# Reading a binder surface on an ECF sigma-70 factor

The surface that the binder covers on this target is mostly helical. Greasy and aromatic side chains run through it, with acidic and basic groups set among and around them. The target is an RNA polymerase sigma-70 factor of the ECF subfamily, from Oscillospiraceae; the sequence here may be one domain of it. Sigma factors guide bacterial RNA polymerase to promoters.

Target sequence: MKKDAFGELYCLYFKQVYLYAYSLCRNHHMAEDLTNDTFYKAMLALDKEVPSTKYWLLRVCRNLFFDFCRKNRDKILPLEDALLSRDEDPLEKLLQDEKHRRLYRAMQALSQWDRELLTMFYYGECSIHWISDFTGHSPGAVKTALSRARSRLKNLMQEE

On the target, Phe6, Tyr10, Phe14, Tyr18, Leu34, Phe39, Tyr40, Met43, Phe68, Leu91 and Leu94 offer greasy or aromatic contact. Asp4, Glu32, Asp33 and Asp37 bring negative charge, while Lys2, Lys3 and Lys15 bring positive charge.

The binder is a small protein of five helices.

Starting binder: MMKIKKFLKNPKNRKEFDKYVDKFEKEGPESFLDIAEELKKSKASDTDLKLLTGAFSHYFIIKNGLKGLLN

Folding the sequences together gives this model.
Amino acid sequence: MKKDAFGELYCLYFKQVYLYAYSLCRNHHMAEDLTNDTFYKAMLALDKEVPSTKYWLLRVCRNLFFDFCRKNRDKILPLEDALLSRDEDPLEKLLQDEKHRRLYRAMQALSQWDRELLTMFYYGECSIHWISDFTGHSPGAVKTALSRARSRLKNLMQEE
Amino acid sequence: MMKIKKFLKNPKNRKEFDKYVDKFEKEGPESFLDIAEELKKSKASDTDLKLLTGAFSHYFIIKNGLKGLLN
């Protein structure tokens, strides 16, 4: 029972968790680690009192990221890791056409908030009300923020 | 947060990681559940479980996860 549910959960939400993790950190290896730890916690929490949902998974992922940031906010190593990941990005190398590489680079230039919003809405299939509940912002504020994030992305895509 | 790169500095962990990835490529993702069940029953260490989960995550990232970002 529980192992079948975990396998379904993993297959159903792996892409969404990974892309959300990437929106937070802009680093393939860190996003991989965050995703792994998120599903590791899900595997340990295979019981009925923990809702194994998209909401729970993204919440765990976000908490793990901010816990990491708190532990490392005063250290030089996180900055150096970010610089190293910009030099070699396996995600960009796997993109097969220039239009997708341009979108990828434009997304990386956005603020973390803009990346989170666009990722949750377009890739996570999260409604405005879902995002409102998840972030604590009103539905109107989420709608306005999404509109502004889309405009900033469009402007970045037009820069050559 | 698990630092898979640190775990893989150990040659034993690297070999086990590679074996899991090869198994997922050959048999598909369903083998993850059987391996995870066996490891939990055998009182495998947290390191073993994290290596399995990391290998599965790596397999999905390489095979399928990146394409979703572009669509």

All structures and binding effects described here are computed predictions, and nothing has been measured. The starting binder has no reliably predicted placement on the target, so its contacts cannot be described. Each candidate below changes the best design so far.

## F56Q/F60Y

Q: Both mutations sit in the binder's helix 4. F56Q swaps an aromatic ring for a polar amide, and F60Y adds a hydroxyl to another ring. The old contacts are unknown. What happens to predicted binding?

A: Predicted affinity decreases, and the starting design stays. The candidate has no dependable pose either, so no contact explains the result. Lost greasy surface may contribute, but the two mutations are not separated.

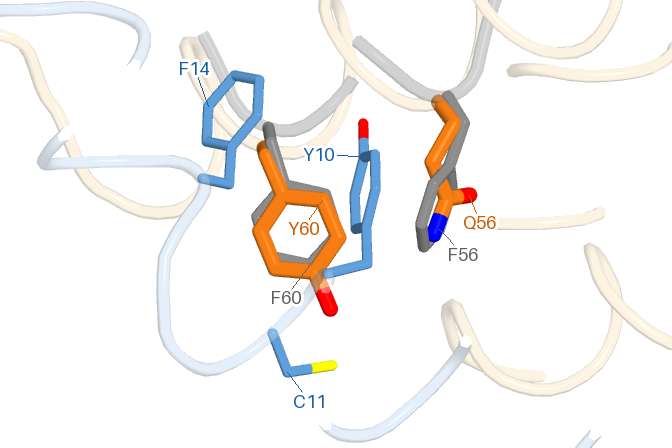
Close-up of F56Q/F60Y, with the old side chains gray, the new ones orange and the target's Tyr10, Cys11 and Phe14 blue. In every panel, a dashed line is a polar contact in that particular model; the description keeps to bonds found in a majority of the models.

## G65S

Q: Gly65 lies in a binder loop, and its surroundings at the interface are unknown. G65S adds a small polar side chain. Is the loop indifferent to it?

A: The candidate ranks lower, so Gly65 is kept. With no trustworthy placement before or after, the contacts give no reason. Glycine allows backbone shapes that serine does not favor, which may matter here.

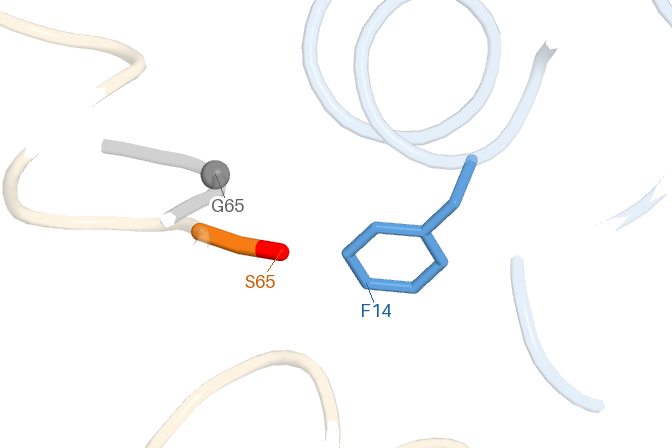
Close-up of G65S, with the target's Phe14 drawn.

## K40F

Q: Lys40 is in the binder's helix 3, again with no known contact. K40F replaces a charged, flexible chain with a large aromatic one. Does the extra greasy surface help?

A: It is predicted to be harmful, and Lys40 remains. The model still finds no firm placement, so the cause stays open.

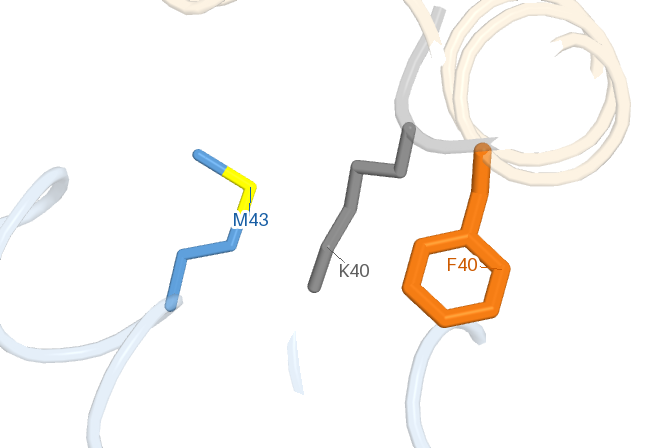
Close-up of K40F, with the target's Met43 drawn.

## M2F/S57Y

Q: M2F places an aromatic ring in the binder's first loop, and S57Y turns a small polar residue in helix 4 into a large aromatic one with a hydroxyl. Neither old residue has a known contact. What does the pair do?

A: Computed binding goes up by a large margin, and this becomes the best design so far. A confident pose now appears. Tyr57 packs against the target's Tyr10, Phe14, Glu32 and Asn36 and hydrogen-bonds to Glu32; the backbone of Phe2 hydrogen-bonds to Asp37. Tyrosine plausibly suits a spot that is both aromatic and polar, though the pair arrives together and the credit cannot be divided.

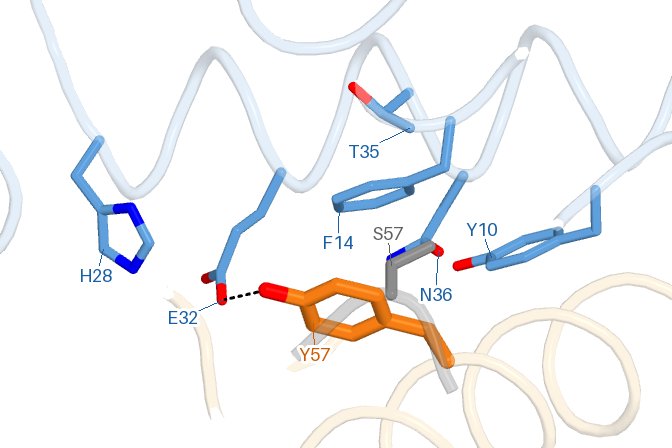
Close-up of S57Y, with the target's Tyr10, Phe14, His28, Glu32, Thr35 and Asn36 drawn.

## L69W

Q: Leu69, in the binder's helix 5, rests against the target's Phe14. L69W puts a much larger aromatic group there. Is bigger better?

A: No: the candidate is predicted to bind more weakly, and Leu69 stays. Trp69 reaches Leu94 instead of Phe14. Ile61 gains contact with Phe14, but Lys67 loses Leu94 and Leu70 loses Lys15 and Tyr18. The likely reason is size, with the bulky ring disturbing its neighbors' packing.

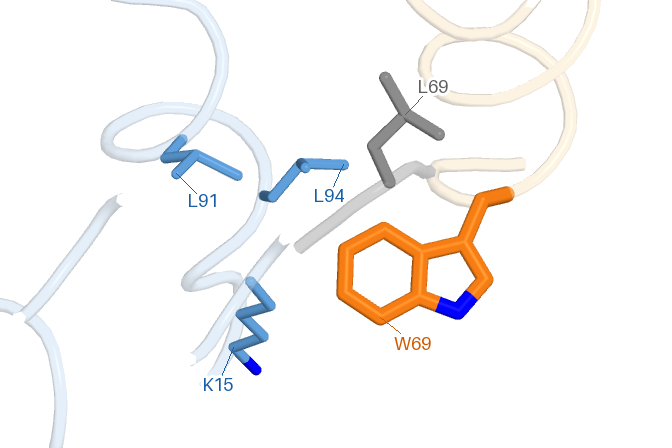
Close-up of L69W, with the old binder laid onto the new pose and the target's Lys15, Leu91 and Leu94 drawn.

## F2I/Y57F

Q: Phe2 gives the target's Asp37 a backbone hydrogen bond. Tyr57 packs on Tyr10, Phe14, Glu32 and Asn36 and hydrogen-bonds to Glu32. F2I removes a ring, while Y57F keeps the ring but drops the hydroxyl. Can the design spare both features?

A: Predicted affinity decreases sharply, and the design is left unchanged. The confident pose disappears. Losing the hydroxyl that can bond to Glu32 may be part of the cause, but F2I changes at the same time.

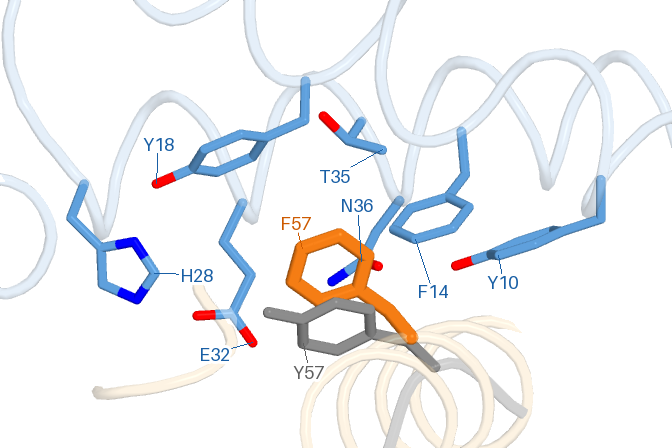
Close-up of Y57F, with the target's Tyr10, Phe14, Tyr18, His28, Glu32, Thr35 and Asn36 drawn.

## F2M/Y57F

Q: Here Y57F is paired with F2M, which restores the starting residue at position 2. The old contacts are the same: the Phe2 backbone with Asp37, and Tyr57 with its aromatic and polar neighbors. Does methionine make the pairing tolerable?

A: This candidate also ranks far lower, and Phe2 and Tyr57 both stay. Once more no single placement is reliable. The result fits a need for tyrosine's hydroxyl, yet it still does not isolate position 57 from position 2.

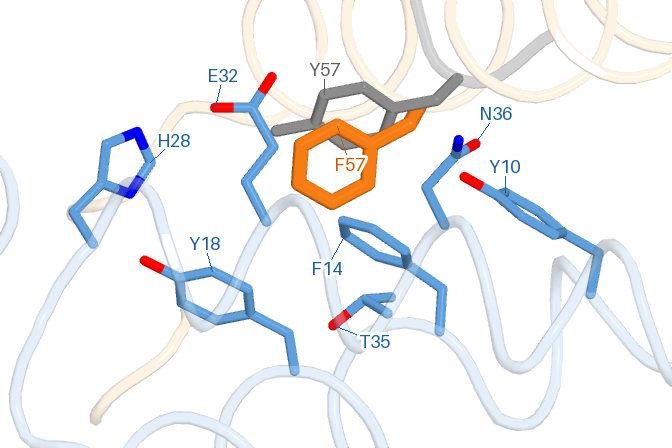
Close-up of Y57F in the pairing with F2M, with the target's Tyr10, Phe14, Tyr18, His28, Glu32, Thr35 and Asn36 drawn.

## P29R/D46G/F56Y

Q: Pro29 in helix 3 makes only slight contact with the target's Asp4. In helix 4, Asp46 hydrogen-bonds to Tyr40, and Phe56 packs on Phe6 and Tyr10. The mutations add a positive charge, remove a side chain and add a ring hydroxyl, respectively. How does the trio fare?

A: It is predicted to be severely harmful, and none of it is carried forward. The pose is lost. Glycine cannot supply Asp46's side-chain interaction, a possible contributor, but the three effects are not separated.

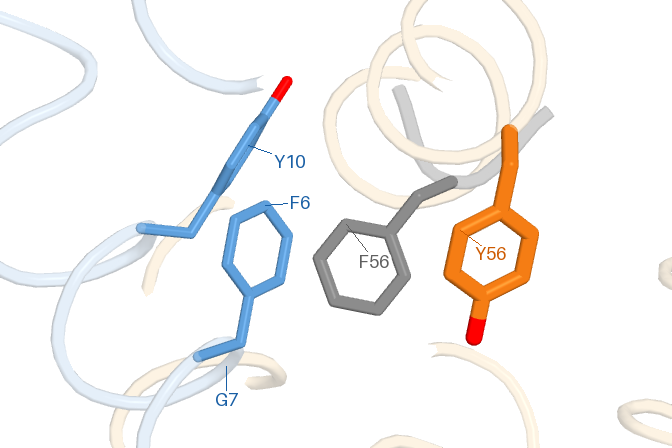
Close-up of F56Y, with the variant laid onto the earlier design's pose and the target's Phe6, Gly7 and Tyr10 drawn.

## M1R

Q: Met1, in the binder's first loop, packs on the target's Met30, Asp33, Leu34 and Phe68. M1R brings a long, positively charged chain. Does nearby Asp33 make that a good trade?

A: Computed binding goes down steeply, so Met1 is retained. No confident arrangement survives. Arginine's charge is probably a poor match for the greasy Met30, Leu34 and Phe68, even with an acid close by.

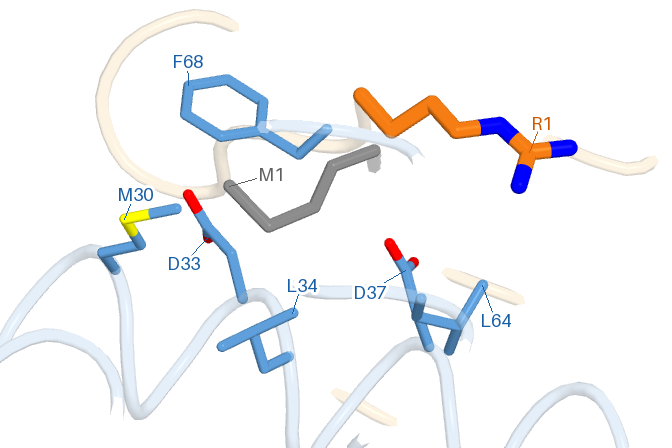
Close-up of M1R, with the target's Met30, Asp33, Leu34, Asp37, Leu64 and Phe68 drawn.

## K3R/Y57S

Q: Lys3, in the first loop, lies only loosely against the target's Asp33. Tyr57 packs on Tyr10, Phe14, Glu32 and Asn36 and hydrogen-bonds to Glu32. K3R keeps the positive charge, while Y57S removes the aromatic ring. Which way does the balance tip?

A: The candidate is predicted to bind much more weakly, and neither mutation is kept. Arg3 gains a salt bridge with Asp33, and Ser57 hydrogen-bonds to Tyr10. Ile61 gains Phe14 and Glu32, but Thr53 loses Phe39 and Leu70 loses Lys15. Serine's small size likely leaves Tyr57's packing unreplaced, although the pair is tested together.

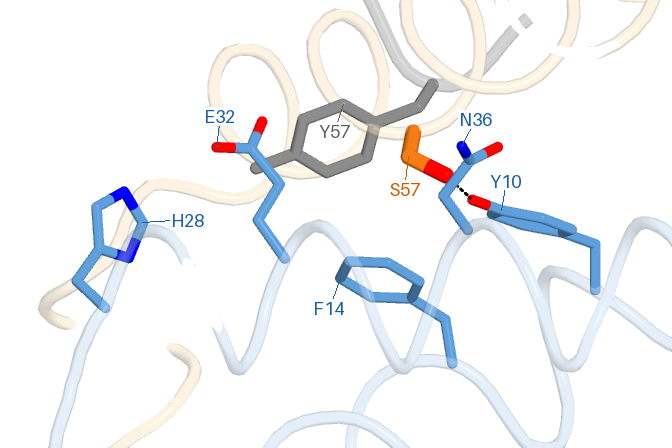
Close-up of Y57S, with the target's Tyr10, Phe14, His28, Glu32 and Asn36 drawn.

## E30D/A36T

Q: Both positions are in the binder's helix 3. Glu30 packs on the target's Asp4 despite their like charges, and Ala36 packs on Met43. E30D shortens the acid; A36T adds a little bulk and polarity. Are these small changes harmless?

A: They are not: predicted affinity decreases greatly, and the earlier residues stay. Asp30 keeps the like-charge clash but loses the packing, while Thr36 still touches Met43. Elsewhere Ile61 gains Phe14, Leu33 loses Phe6, and Leu70 loses Lys15 and Tyr18. The shorter acid may cover Asp4 less well, but the size of the drop is not clearly explained.

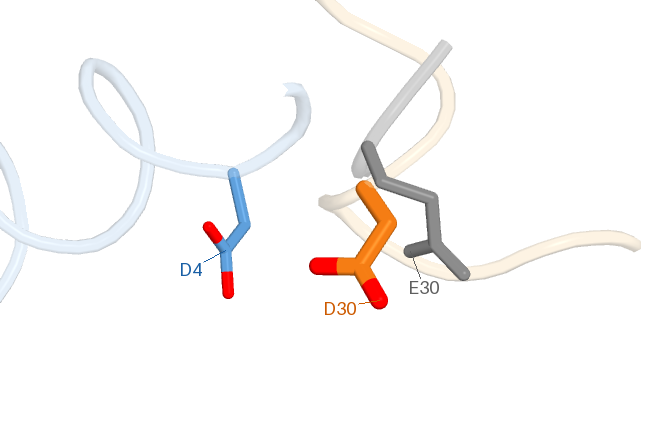
Close-up of E30D, with the target's Asp4 drawn.

## K67I

Q: Lys67, in helix 5, packs on the target's Leu94. K67I exchanges its charged chain for a compact greasy one. What follows?

A: Predicted affinity increases, and Ile67 joins the best design so far. It still packs on Leu94, and Ile61 now also packs on Phe14. An uncharged side chain is probably the better partner for leucine.

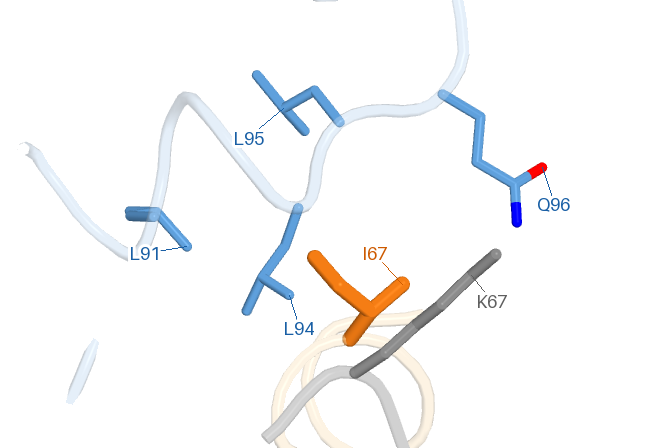
Close-up of K67I, with the target's Leu91, Leu94, Leu95 and Gln96 drawn.

## L33I/L66Y/I67E

Q: Leu33 in helix 3 packs on the target's Ala5 and Phe6. In helix 5, Leu66 packs on Phe14 and Leu94, and Ile67 on Leu94. The mutations reshape one greasy chain, introduce a tyrosine and introduce a negative charge. Can new polar contacts pay for the changes?

A: The candidate ranks far lower, and all three old residues remain. Tyr66 does hydrogen-bond to His28 and Glu32 and packs on His28, Pro90 and Leu94. Yet Ile33 keeps only Phe6, Glu67 hardly meets Leu94, and contacts by Glu30, Thr53 and Leu70 are lost. A charged Glu67 is likely a poor fit beside Leu94, though its share of the loss is unknown.

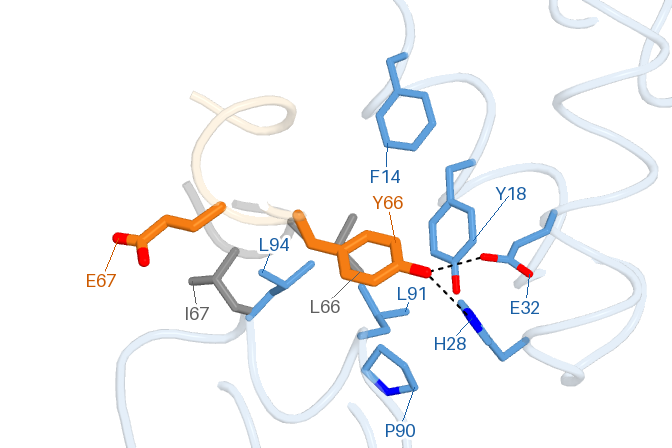
Close-up of L66Y/I67E, with the target's Phe14, Tyr18, His28, Glu32, Pro90, Leu91 and Leu94 drawn.

## K50R

Q: Lys50, in helix 4, packs on the target's Tyr40. K50R keeps the positive charge on a different, larger end group. Does that matter?

A: Computed binding is essentially unchanged, and Lys50 stays for now. Arg50 keeps Tyr40 and adds a salt bridge with Asp37, while Thr53 loses Asn36. The gain and the loss may roughly cancel.

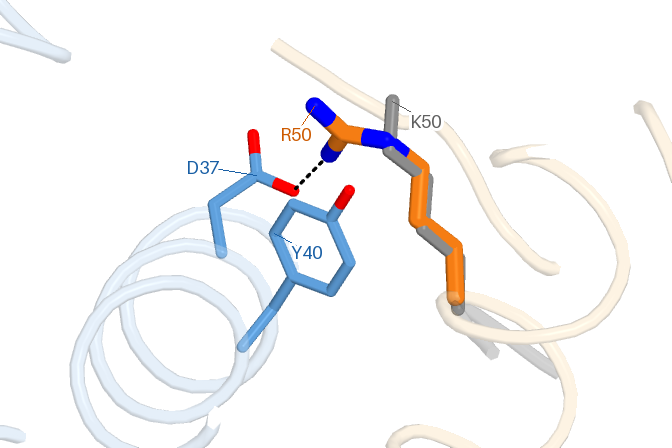
Close-up of K50R, with the target's Asp37 and Tyr40 drawn.

## L33V/K50R/T53V

Q: K50R appears again, now with two others. Leu33 packs on the target's Ala5 and Phe6, Lys50 on Tyr40, and Thr53 on Asn36, Phe39 and Tyr40. L33V trims a greasy chain, and T53V replaces a hydroxyl with a methyl. What does the combination do?

A: It is predicted to bind more tightly, and all three mutations are carried forward. Val53 keeps its partners and adds Met43; Arg50 again pairs with Asp37 and packs on Tyr40; Val33 shifts to Lys3. Valine's greasier surface plausibly suits Phe39, Tyr40 and Met43. K50R alone is neutral, but the shares of L33V and T53V remain unresolved.

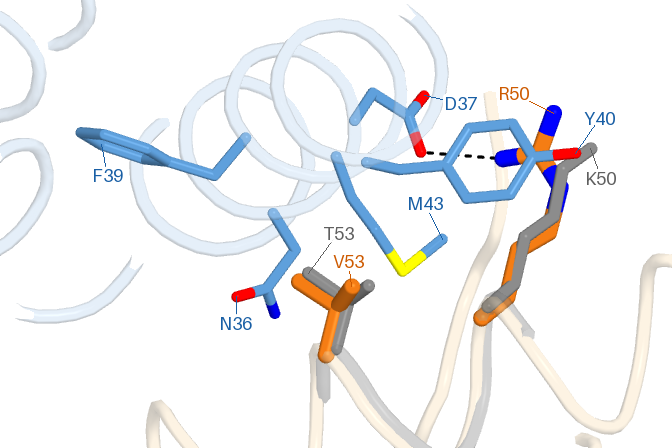
Close-up of K50R/T53V, with the target's Asn36, Asp37, Phe39, Tyr40 and Met43 drawn.

## E25D

Q: Glu25, in helix 2, has no lasting contact with the target. E25D keeps the charge and shortens the chain. Should a residue away from the interface matter?

A: Here it does: the mutation is predicted to be very harmful, and Glu25 is kept. The confident pose vanishes, and the contacts offer no explanation. An effect on the binder's own fold is possible but not shown.

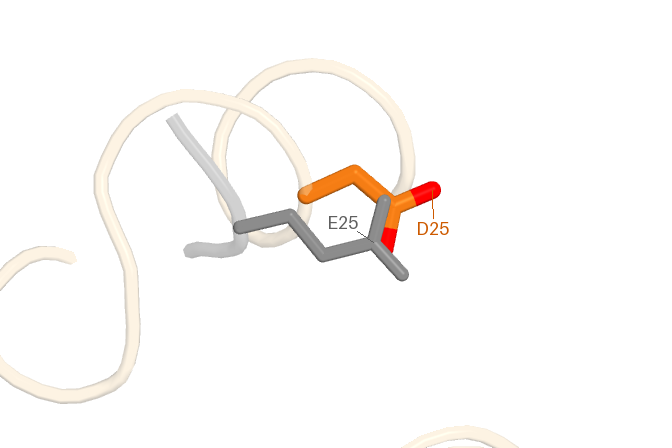
Close-up of E25D, where no target residue is close enough to be drawn.

## M1Q/I67L

Q: Met1 packs on the target's Met30, Asp33, Leu34 and Phe68, and Ile67 packs on Leu94. M1Q makes the loop residue polar but uncharged; I67L keeps a greasy chain of another shape. Is this gentler pair acceptable?

A: Predicted affinity decreases, and Met1 and Ile67 stay. Gln1 keeps only Phe68, whereas Leu67 still packs on Leu94. Phe2 gains Asn36 and Phe56 gains Gly7, but Tyr57 loses Asn36, and Phe60 and Ile61 both lose Phe14. Glutamine's polarity probably suits the greasy patch less well, though I67L may also contribute.

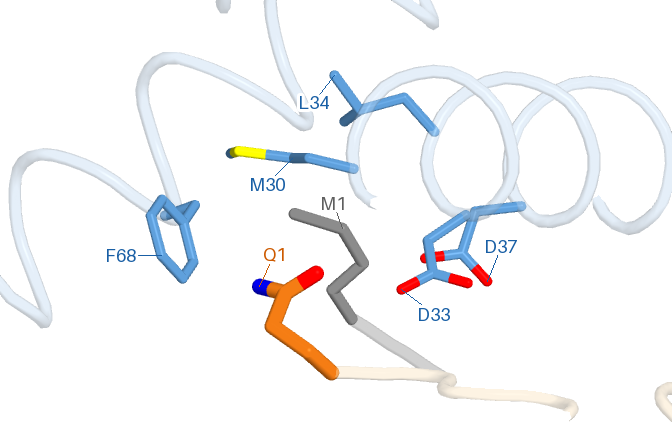
Close-up of M1Q, with the target's Met30, Asp33, Leu34, Asp37 and Phe68 drawn.

## I4P

Q: Ile4, in helix 1, only grazes the target's Asp33. I4P introduces a rigid residue. Does so light a contact leave room for it?

A: The candidate ranks lower, so Ile4 remains. Pro4 lightly touches both Asp33 and Asn36, so lost contact does not explain the result. Proline's restricted backbone may be less suitable here.

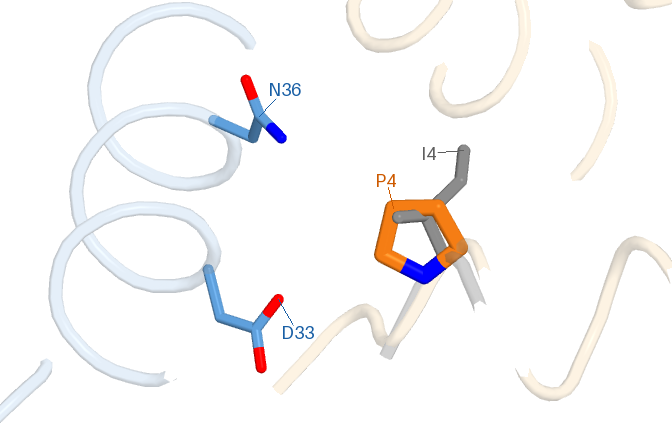
Close-up of I4P, with the target's Asp33 and Asn36 drawn.

## D46E

Q: Asp46, in helix 4, hydrogen-bonds to the target's Tyr40. D46E preserves the negative charge on a longer chain. Is the exact length important?

A: The mutation is predicted to be harmless, with no real change in rank, and Asp46 is kept. Glu46 packs on Tyr40 in place of the hydrogen bond. The two kinds of contact may be worth about the same here.

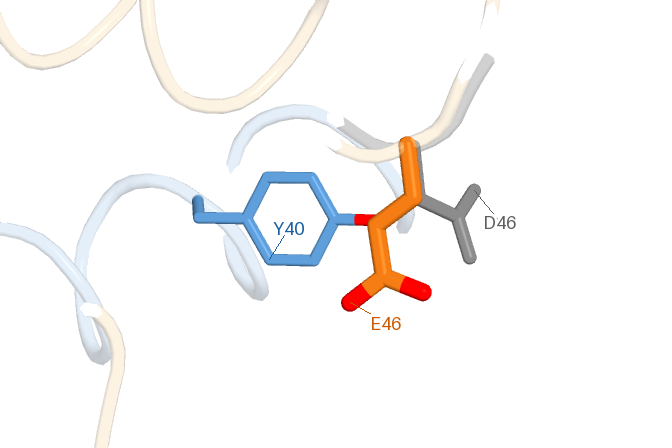
Close-up of D46E, with the target's Tyr40 drawn.

## The best design overall

The overall best is the design carrying M2F/S57Y, K67I and L33V/K50R/T53V. It is predicted to bind far more tightly than the start, with a confident pose.

Final binder: MFKIKKFLKNPKNRKEFDKYVDKFEKEGPESFVDIAEELKKSKASDTDLRLLVGAFYHYFIIKNGLIGLLN

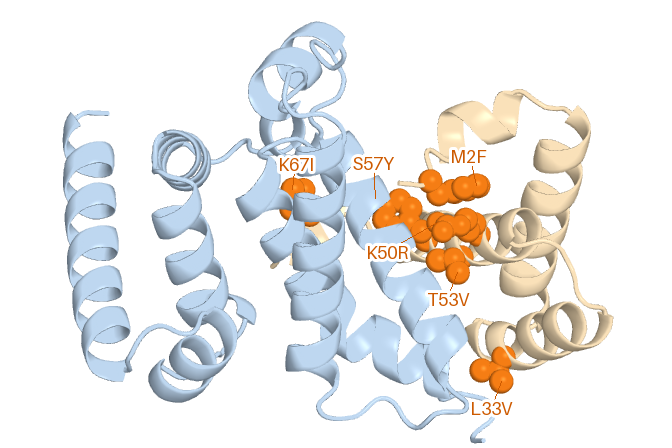
The whole final complex, with the target pale blue, the binder pale orange and the side chains that differ from the start shown as orange spheres.

## What this target wants from a binder

The predictions favor a greasy face on helices 4 and 5 of the binder. Phe56 meets the target's Phe6 and Tyr10; Phe60 meets Tyr10, Cys11 and Phe14; Ile61, Leu66 and Leu69 all meet Phe14. At position 69, leucine is favored over the larger tryptophan. At position 67, isoleucine beside Leu94 is favored over lysine, while glutamate and leucine appear only in losing combinations.

Position 57 favors a side chain that is aromatic and can also hydrogen-bond near Glu32. Phenylalanine and serine there both accompany large losses, though always with a second mutation. Phe2 belongs to the same uncertain story, because it never changes alone.

At the binder's first residue, the predictions favor greasy methionine against Met30, Leu34 and Phe68. Arginine alone is strongly disfavored, and glutamine appears in a weaker pair.

Around Tyr40, positive charge at position 50 can also reach Asp37, but arginine is no better than lysine by itself. Valine at 53 fits the greasy surroundings and comes with a gain it shares with L33V and K50R. At 46, either acid is acceptable.

The predictions advise against putting charge on the greasy patches, or assuming that extra bulk or a new polar contact will repay lost packing. They also advise caution away from the interface: E25D, G65S and I4P all lower the rank for reasons the contacts do not reveal.